Fitting a nanobody to the strands and acidic loop of a UPF0235 protein

How does a binder hold on to a surface that mixes greasy side chains, exposed backbone and negative charge? Covering the greasy parts is generally favorable, but each polar group stripped of water needs a new partner. The bacterial UPF0235 protein H7K38_20030 poses this problem at a site made of beta strands, part of a helix and an acidic loop.

Target sequence: MADIVVVTVKPGSRKGPLVETGPDGELTIYVREPAVDGKANAAVTRLLADHLGLPKSRVALVSGATSRQKRFRVT

Starting nanobody (VHH): EVQLVESGGGVVQPGGSLRLSCAASGSIFRIYSLYWYRQAAGIERELIARIATNGRTQYVDSVKGRFTISRDNSENTMYLQMNSLRAEDTGLYYCAKQKSLGTTSDDVDIWGQGTLVTVSS

Here is the predicted structure of the unmutated complex.
């Protein structure tokens, strides 16, 4: 079974590109791209894959396309 | 598939020490939140220690000050150092992995097989 990674996304953020880990391990991803036409989703996927040290093809959004909390499958 | 394998259990006298290891096979170990549980005979498994991806640790009161959870991301291994062991620490010790990585949930999706710790005089 693949691992499931959940992230909170802050689109349109001047803080981005940034992956932030909270005190209990929670992940927040800041991207400069707006939440429009999947631009933020594509940016988050790339940044998450880079953070994990994996090629983008091993990281796929599986739910939360229109939500700030997104679930990714990692293979 | 991700697998967790515990080792280091054994028989010790009260006041003794043991170090348990939990080796993981996943490629993204450094973002795992990981746990030690224990199970005494006839009792449900209980959470005793947790370690977050950033290394922050938490313990239940009954082991605080005696047990230390740690991780080595380069070895894909979590540890439990158990000092000042007591008879009531006897049980099967499991490592476990957070189900929804990157959250504050303590739900578990993967368990190790368990390693037995017996504390007897």
């Amino acid at each position: 079974m693949a691992d499931i990674v959940v992230v909170t996304v802050k689109p349109g953020s001047r803080k981005g590109p940034l992956v932030e880990t909270g005190p209990d391990g929670e992940l927040t991803i800041y991207v400069r791209e707006p939440a429009v036409d999947g631009k933020a989703n594509a940016a988050v996927t790339r940044l998450l894959a880079d953070h994990l040290g994996l090629p983008k093809s091993r990281v796929a959004l599986v739910s939360g396309a229109t939500s700030r909390q997104k679930r990714f499958r990692v293979t | 598939e991700v697998q967790l394998v515990e080792s280091g259990g054994g028989v010790v006298q009260p006041g003794g020490s043991l170090r348990l290891s939990c080796a993981a096979s996943g490629s993204i170990f450094r973002i795992y939140s990981l746990y030690w549980y224990r199970q005494a005979a006839g009792i449900e498994r209980e959470l005793i220690a947790r370690i977050a991806t950033n290394g922050r640790t938490q313990y239940v009161d009954s082991v605080k000050g005696r047990f230390t959870i740690s991780r080595d991301n380069s070895e894909n291994t979590m540890y439990l150092q158990m000092n000042s062991l007591r008879a009531e620490d006897t049980g099967l010790y499991y490592c476990a992995k957070q189900k929804s990585l990157g959250t504050t949930s303590d739900d578990v999706d993967i368990w190790g097989q368990g390693t037995l710790v017996t504390v007897s005089s």

Residues are numbered sequentially along each chain, not by an antibody scheme. All structures and outcomes here come from computation, and none from experiment.

At the start, the binder's CDR1 loop lies against target D3, V5 and the helix around L52. CDR2 meets the target loop around D24, while CDR3 pairs its backbone with the target's strands. Each mutant is made from the best design so far and compared with it.

Q: What does N54->T do in CDR2?

A: It ranks better. The asparagine hydrogen bonds to the backbone of target G22 and P23, whereas threonine keeps the P23 bond and also packs against that proline. Elsewhere, binder R50 gains a salt bridge to target D24, and binder I28 loses its packing. A closer fit to the acidic loop may explain the gain, and the edit is carried forward.

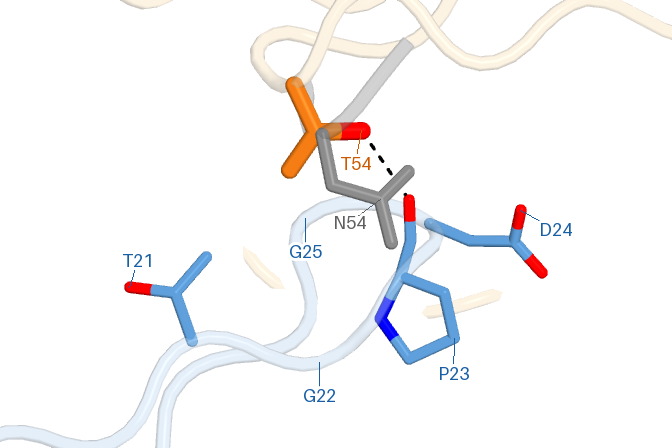
N54->T beside target T21 through G25, with the old side chain in gray, the new one in orange and target residues in blue. Here and below, any dashes link polar atoms that lie close in one sampled model; the description keeps to bonds found in a majority of the models.

Q: How does S33->N in CDR1 fare with L101->Y in CDR3?

A: This mutant ranks far worse. Binder N33 gains a hydrogen bond to the backbone of target D24. Tyrosine trades leucine's packing on target D3 and I4 for contacts with L27 and H51, and binder K97 loses its salt bridge to target D3. The new bonds apparently do not repay the losses, though either edit could be responsible.

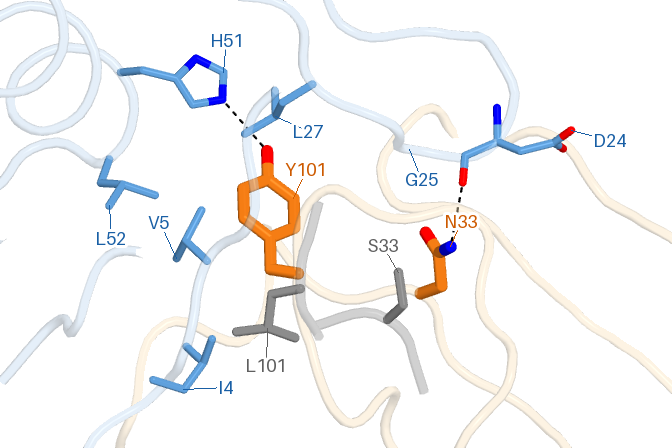
S33->N and L101->Y with target I4, V5, D24, L27 and H51.

Q: What happens with G102->V in CDR3?

A: It ranks far worse. Glycine pairs its backbone with that of target L27, but the valine mutant cannot be placed reliably on the target. Such a close approach probably needs glycine's small size or flexibility.

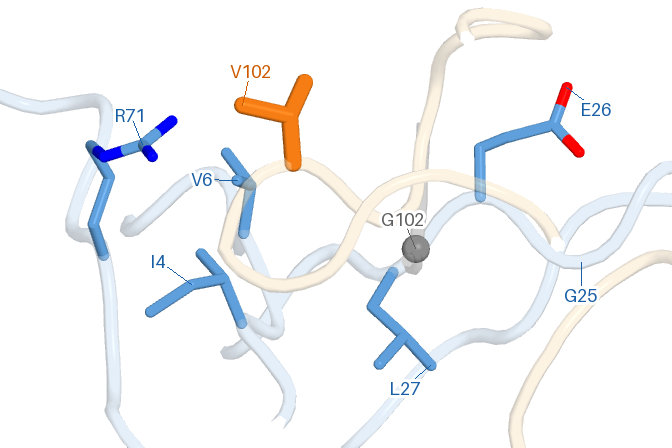
G102->V laid onto the earlier design's pose, near target I4, V6, E26 and L27.

Q: And Y32->N in CDR1?

A: The ranking is far worse. Tyrosine both packs against target D3 and hydrogen bonds to it, while asparagine leaves the binding position uncertain. The shorter side chain may be unable to reach and cover the aspartate.

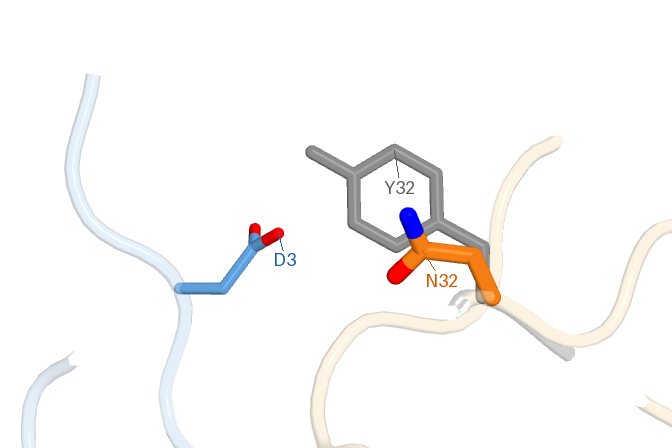
Y32->N next to target D3.

Q: What comes of T53->S in CDR2 with L101->P?

A: The pair ranks worse. Binder position 53 only grazes the target either way. Proline keeps contact with target V5 and V6 but loses the packing on D3 and I4 and the backbone bond to I4. Since proline has no backbone NH to donate, it is the likelier cause.

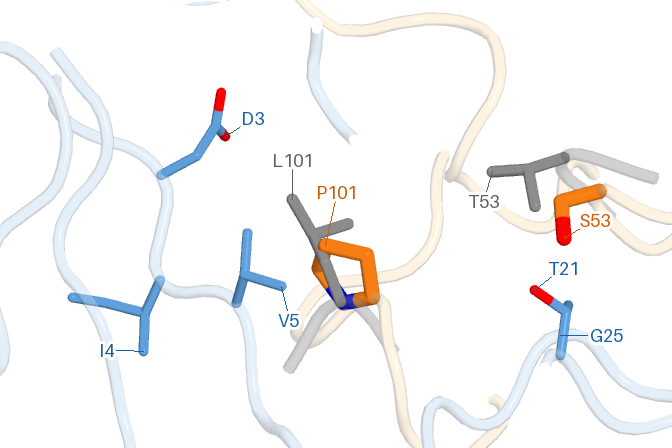
T53->S and L101->P with target D3, I4, V5, T21 and G25.

Q: How do T54->L and Q58->R, both in CDR2, compare?

A: Together they rank better, and both are kept. Leucine gives up threonine's contacts with target P23 to pack against T21, and binder I28 settles back onto target D3, L52 and V74. Binder Q58 only brushes target D24, and the arginine has no stable contact in this model, although its charge may suit the acidic loop. This mutant cannot separate the two edits.

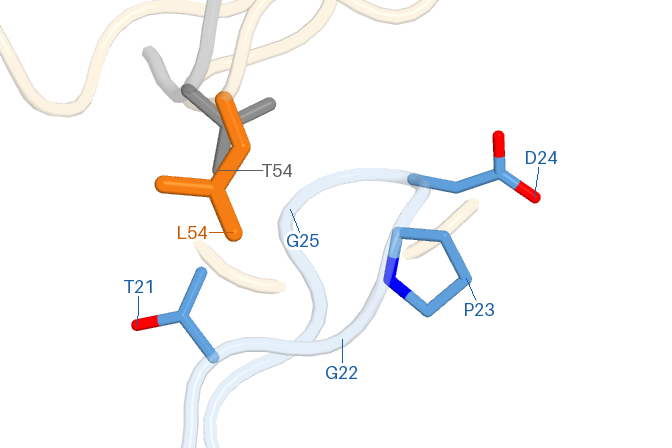
T54->L beside target T21 through G25.

Q: What does S100->A do in CDR3?

A: The ranking is about the same, so the edit is not kept. Serine and alanine both sit at the fringe of target I4 and V6, which suggests that the hydroxyl contributes little.

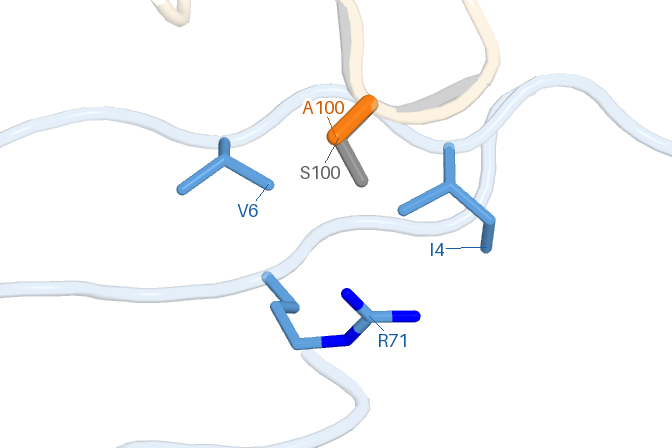
S100->A near target I4, V6 and R71.

Q: What about S100->I with L101->K?

A: This combination ranks far worse. Isoleucine adds packing on target V6. Lysine keeps the backbone bonds but loses leucine's packing on target D3 and I4, and binder I28 and I31 shed hydrophobic contacts too. A charge beside target V5 may be costly to bury, though neither edit is tested alone.

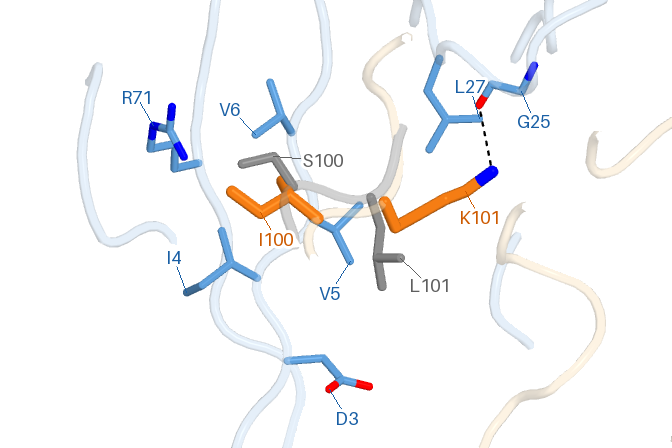
S100->I and L101->K with target D3 through V6 and L27.

Q: Where does R56->V in CDR2 land when paired with L101->Y?

A: It ranks far worse. Valine still packs against target P23 but cannot replace arginine's salt bridge to D24. Tyrosine again reaches target L27 and H51 at the expense of D3 and I4, while CDR1 loses packing on target V5, L52 and V74. Both edits plausibly cost something.

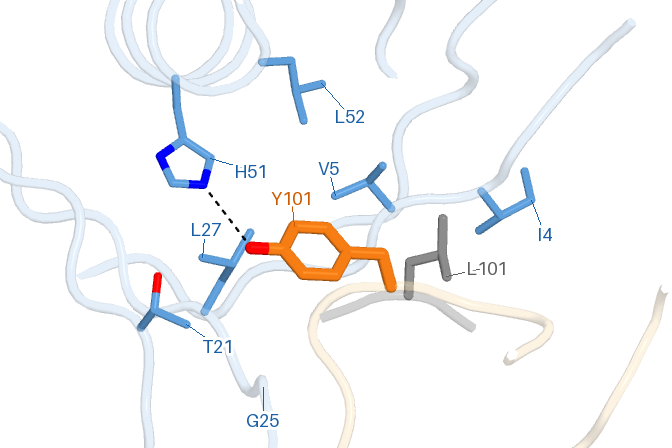
L101->Y among target I4, V5, L27, H51 and L52.

Q: What follows from R50->S and R56->H in CDR2?

A: The mutant ranks worse. Each arginine forms a salt bridge with target D24, and binder R50 also bonds to that residue's backbone. Serine makes no lasting contact, and histidine only skims target P23 and D24. The loop appears to favor long, positively charged partners.

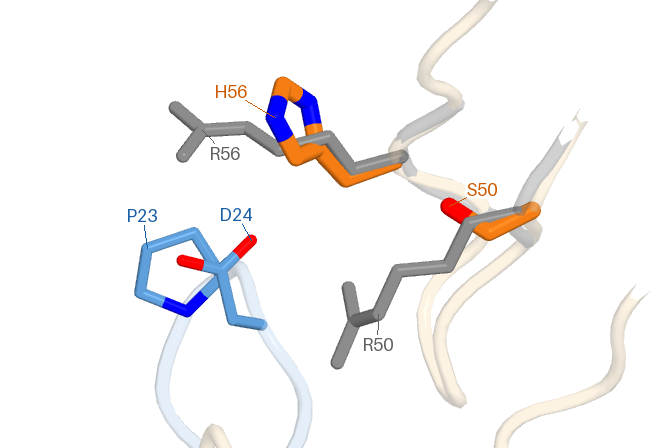
R50->S and R56->H beside target P23 and D24.

Q: How do I31->M and Y32->F fare in CDR1?

A: They rank far worse. Methionine keeps isoleucine's contact with target L52 but shifts from V5 to H51. Phenylalanine still lies against target D3, yet lacks the hydroxyl that bonds to it. Either loss could matter, so even conservative swaps can be expensive here.

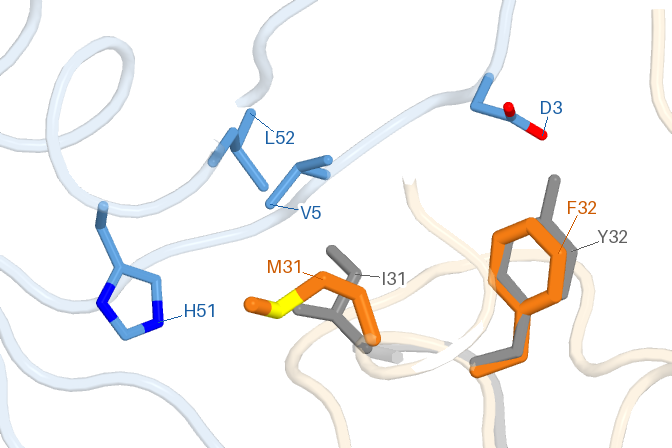
I31->M and Y32->F with target D3, V5, H51 and L52.

Q: What if T53->S and S100->A are combined?

A: This mutant ranks better and becomes the best design so far. Threonine's packing on target T21 gives way to serine's light touch on T21 and G25, while alanine stays at the edge of target I4 and V6. Because S100->A alone is neutral, the gain seems to come from T53->S or from the pairing. The contacts do not explain it.

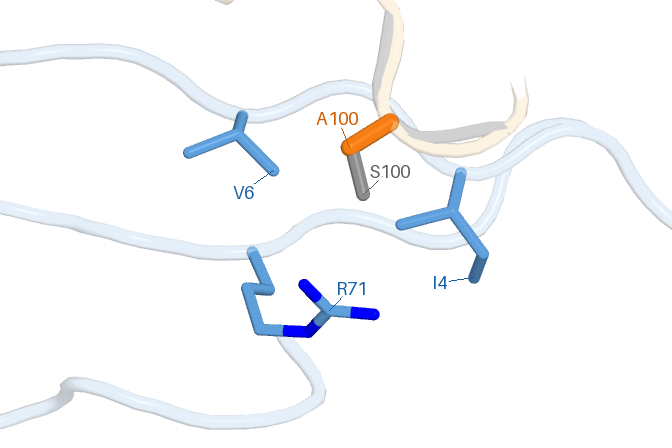
S100->A beside target I4, V6 and R71.

Q: What do L101->P and D106->N do in CDR3?

A: The result ranks far worse. Binder position 106 has no persistent target contact before or after. Proline again removes the backbone bond to target I4 and the packing on D3 and I4, so disrupted strand pairing is the probable reason.

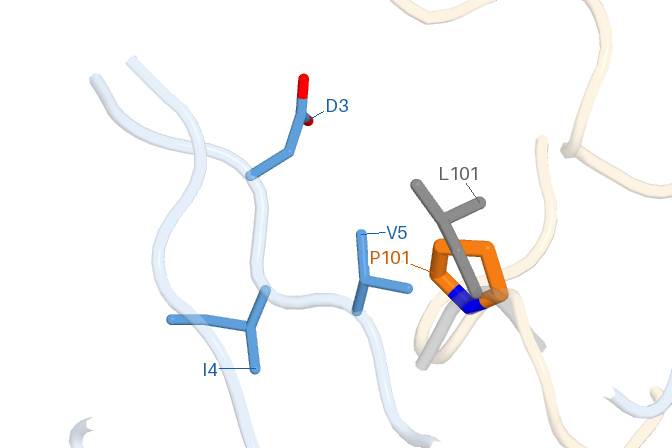
L101->P against target D3, I4 and V5.

Q: How about A52->T in CDR2 with L101->A?

A: These edits rank far worse. Threonine stays against target D24 and adds a bond to the P23 backbone, but binder R50 loses its bond to the D24 backbone. Binder A101 keeps the backbone pairing without packing on target D3 or I4, and binder K97 loses its salt bridge. Alanine may be too small for the space, although the blame could be shared.

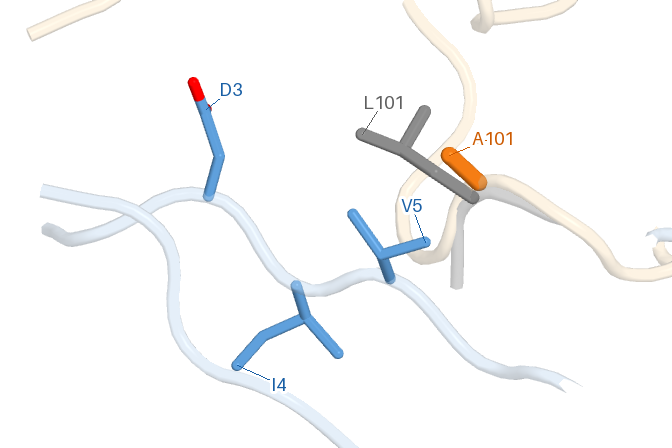
L101->A against target D3, I4 and V5.

Q: What does L101->Y do by itself?

A: Alone, it ranks far worse. The backbone bonds survive and the ring reaches target L27 and H51, but packing on D3 and I4 disappears. Binder I28 also leaves target L52, and binder I31 leaves target V5. The bulky ring seems to fit this space poorly, which could be enough to explain the earlier tyrosine mutants.

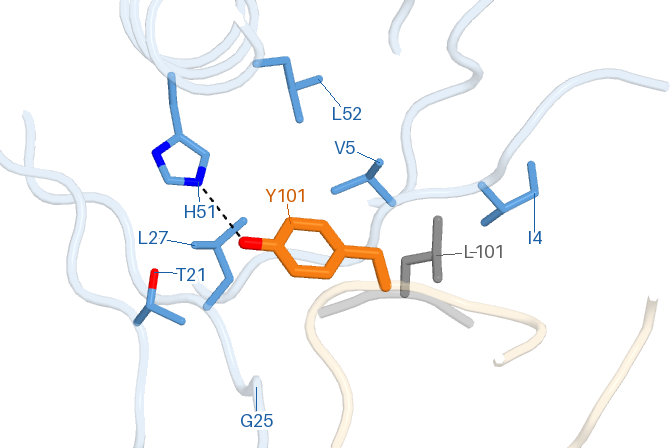
L101->Y with target I4, V5, L27, H51 and L52.

Q: What is the effect of T103->D in CDR3?

A: It ranks far worse. Both side chains rest on target V6, but with aspartate, binder L101 loses its packing on target I4 and CDR1 loses contacts with target L54 and R58. A carboxylate probably sits poorly against a valine, especially near target E26.

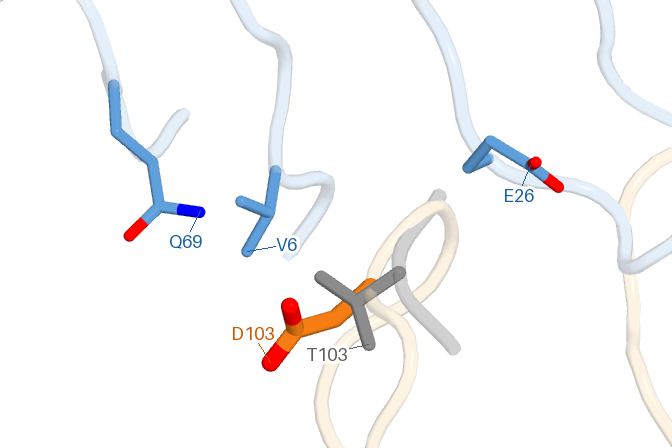
T103->D near target V6, E26 and Q69.

Q: How does L54->T in CDR2 fare with T104->S in CDR3?

A: The ranking is essentially unchanged, and neither edit is kept. Binder T54 exchanges packing on target T21 for contacts with P23, while S104 packs against target E26 much as threonine does. Binder R50 loses its backbone bond to target D24. Binder R58, which reaches D24 in the best design so far, loses that salt bridge without evident net cost.

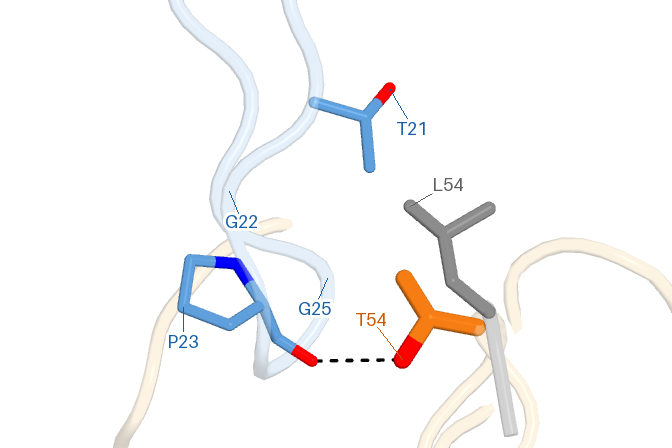
L54->T beside target T21, G22, P23 and G25.

Q: And L54->T on its own?

A: It ranks about level, so leucine stays. Threonine again swaps target T21 for packing and a hydrogen bond at P23, and binder R50 loses its backbone bond. The two residues look interchangeable here, hinting that Q58->R mattered in the earlier paired gain, though the background has since changed.

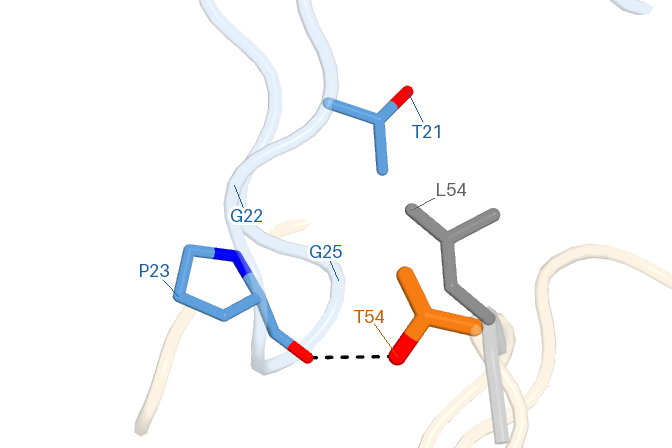
L54->T with target T21, G22, P23 and G25.

Q: What comes of R30->L in CDR1 with L101->M in CDR3?

A: The pair ranks far worse. Binder R30 hydrogen bonds to the backbone of target H51, whereas leucine there finds no lasting contact. Methionine keeps the backbone bonds and the packing on target D3 and V5 but no longer packs against I4, and binder S27, I28 and Y32 each lose a contact. The missing bond to the helix and a looser fit at position 101 could both contribute.

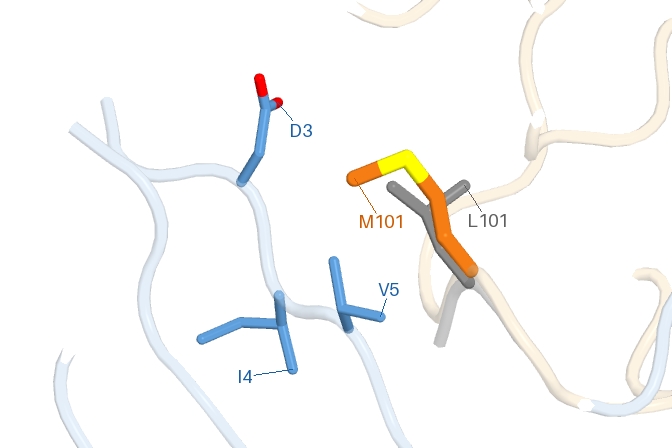
L101->M against target D3, I4 and V5.

The best design overall is the mutant that adds T53->S and S100->A, and it also carries N54->L and Q58->R relative to the start. It ranks far better than the starting design, and its interface is predicted with confidence.

Final sequence: EVQLVESGGGVVQPGGSLRLSCAASGSIFRIYSLYWYRQAAGIERELIARIASLGRTRYVDSVKGRFTISRDNSENTMYLQMNSLRAEDTGLYYCAKQKALGTTSDDVDIWGQGTLVTVSS

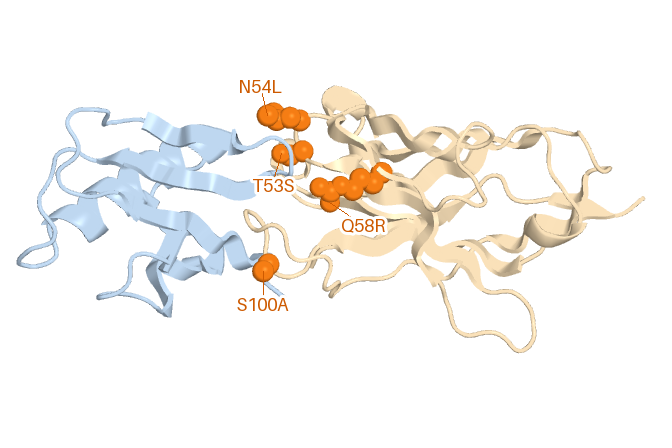
The whole final complex, with the target in pale blue, the binder in pale orange and the side chains that differ from the start as orange spheres.

Against this target, the predictions favor a CDR3 that pairs its backbone with target I4, V6 and L27. That stretch does best with leucine at binder position 101 to cover target D3, I4 and V5, glycine at 102, and an uncharged threonine at 103 against target V6. Target D3 is met by the hydroxyl of binder Y32 and the charge of binder K97, while binder I28 and I31 cover the greasy patch around target L52. Arginines at binder positions 50 and 56, and perhaps 58, suit target D24. There is more freedom at the edges of the binder's footprint, where leucine or threonine serves at 54, and serine at 53 does well alongside alanine at 100.

The predictions argue against tyrosine at binder position 101, valine at 102, aspartate at 103, asparagine at 32, and removing the arginines at 50 and 56 together. Every other replacement of L101 also ranks worse, as do changes at 30 and 31, though always alongside a second edit. An extra hydrogen bond is unlikely to pay here if it costs the packing along the target's strands.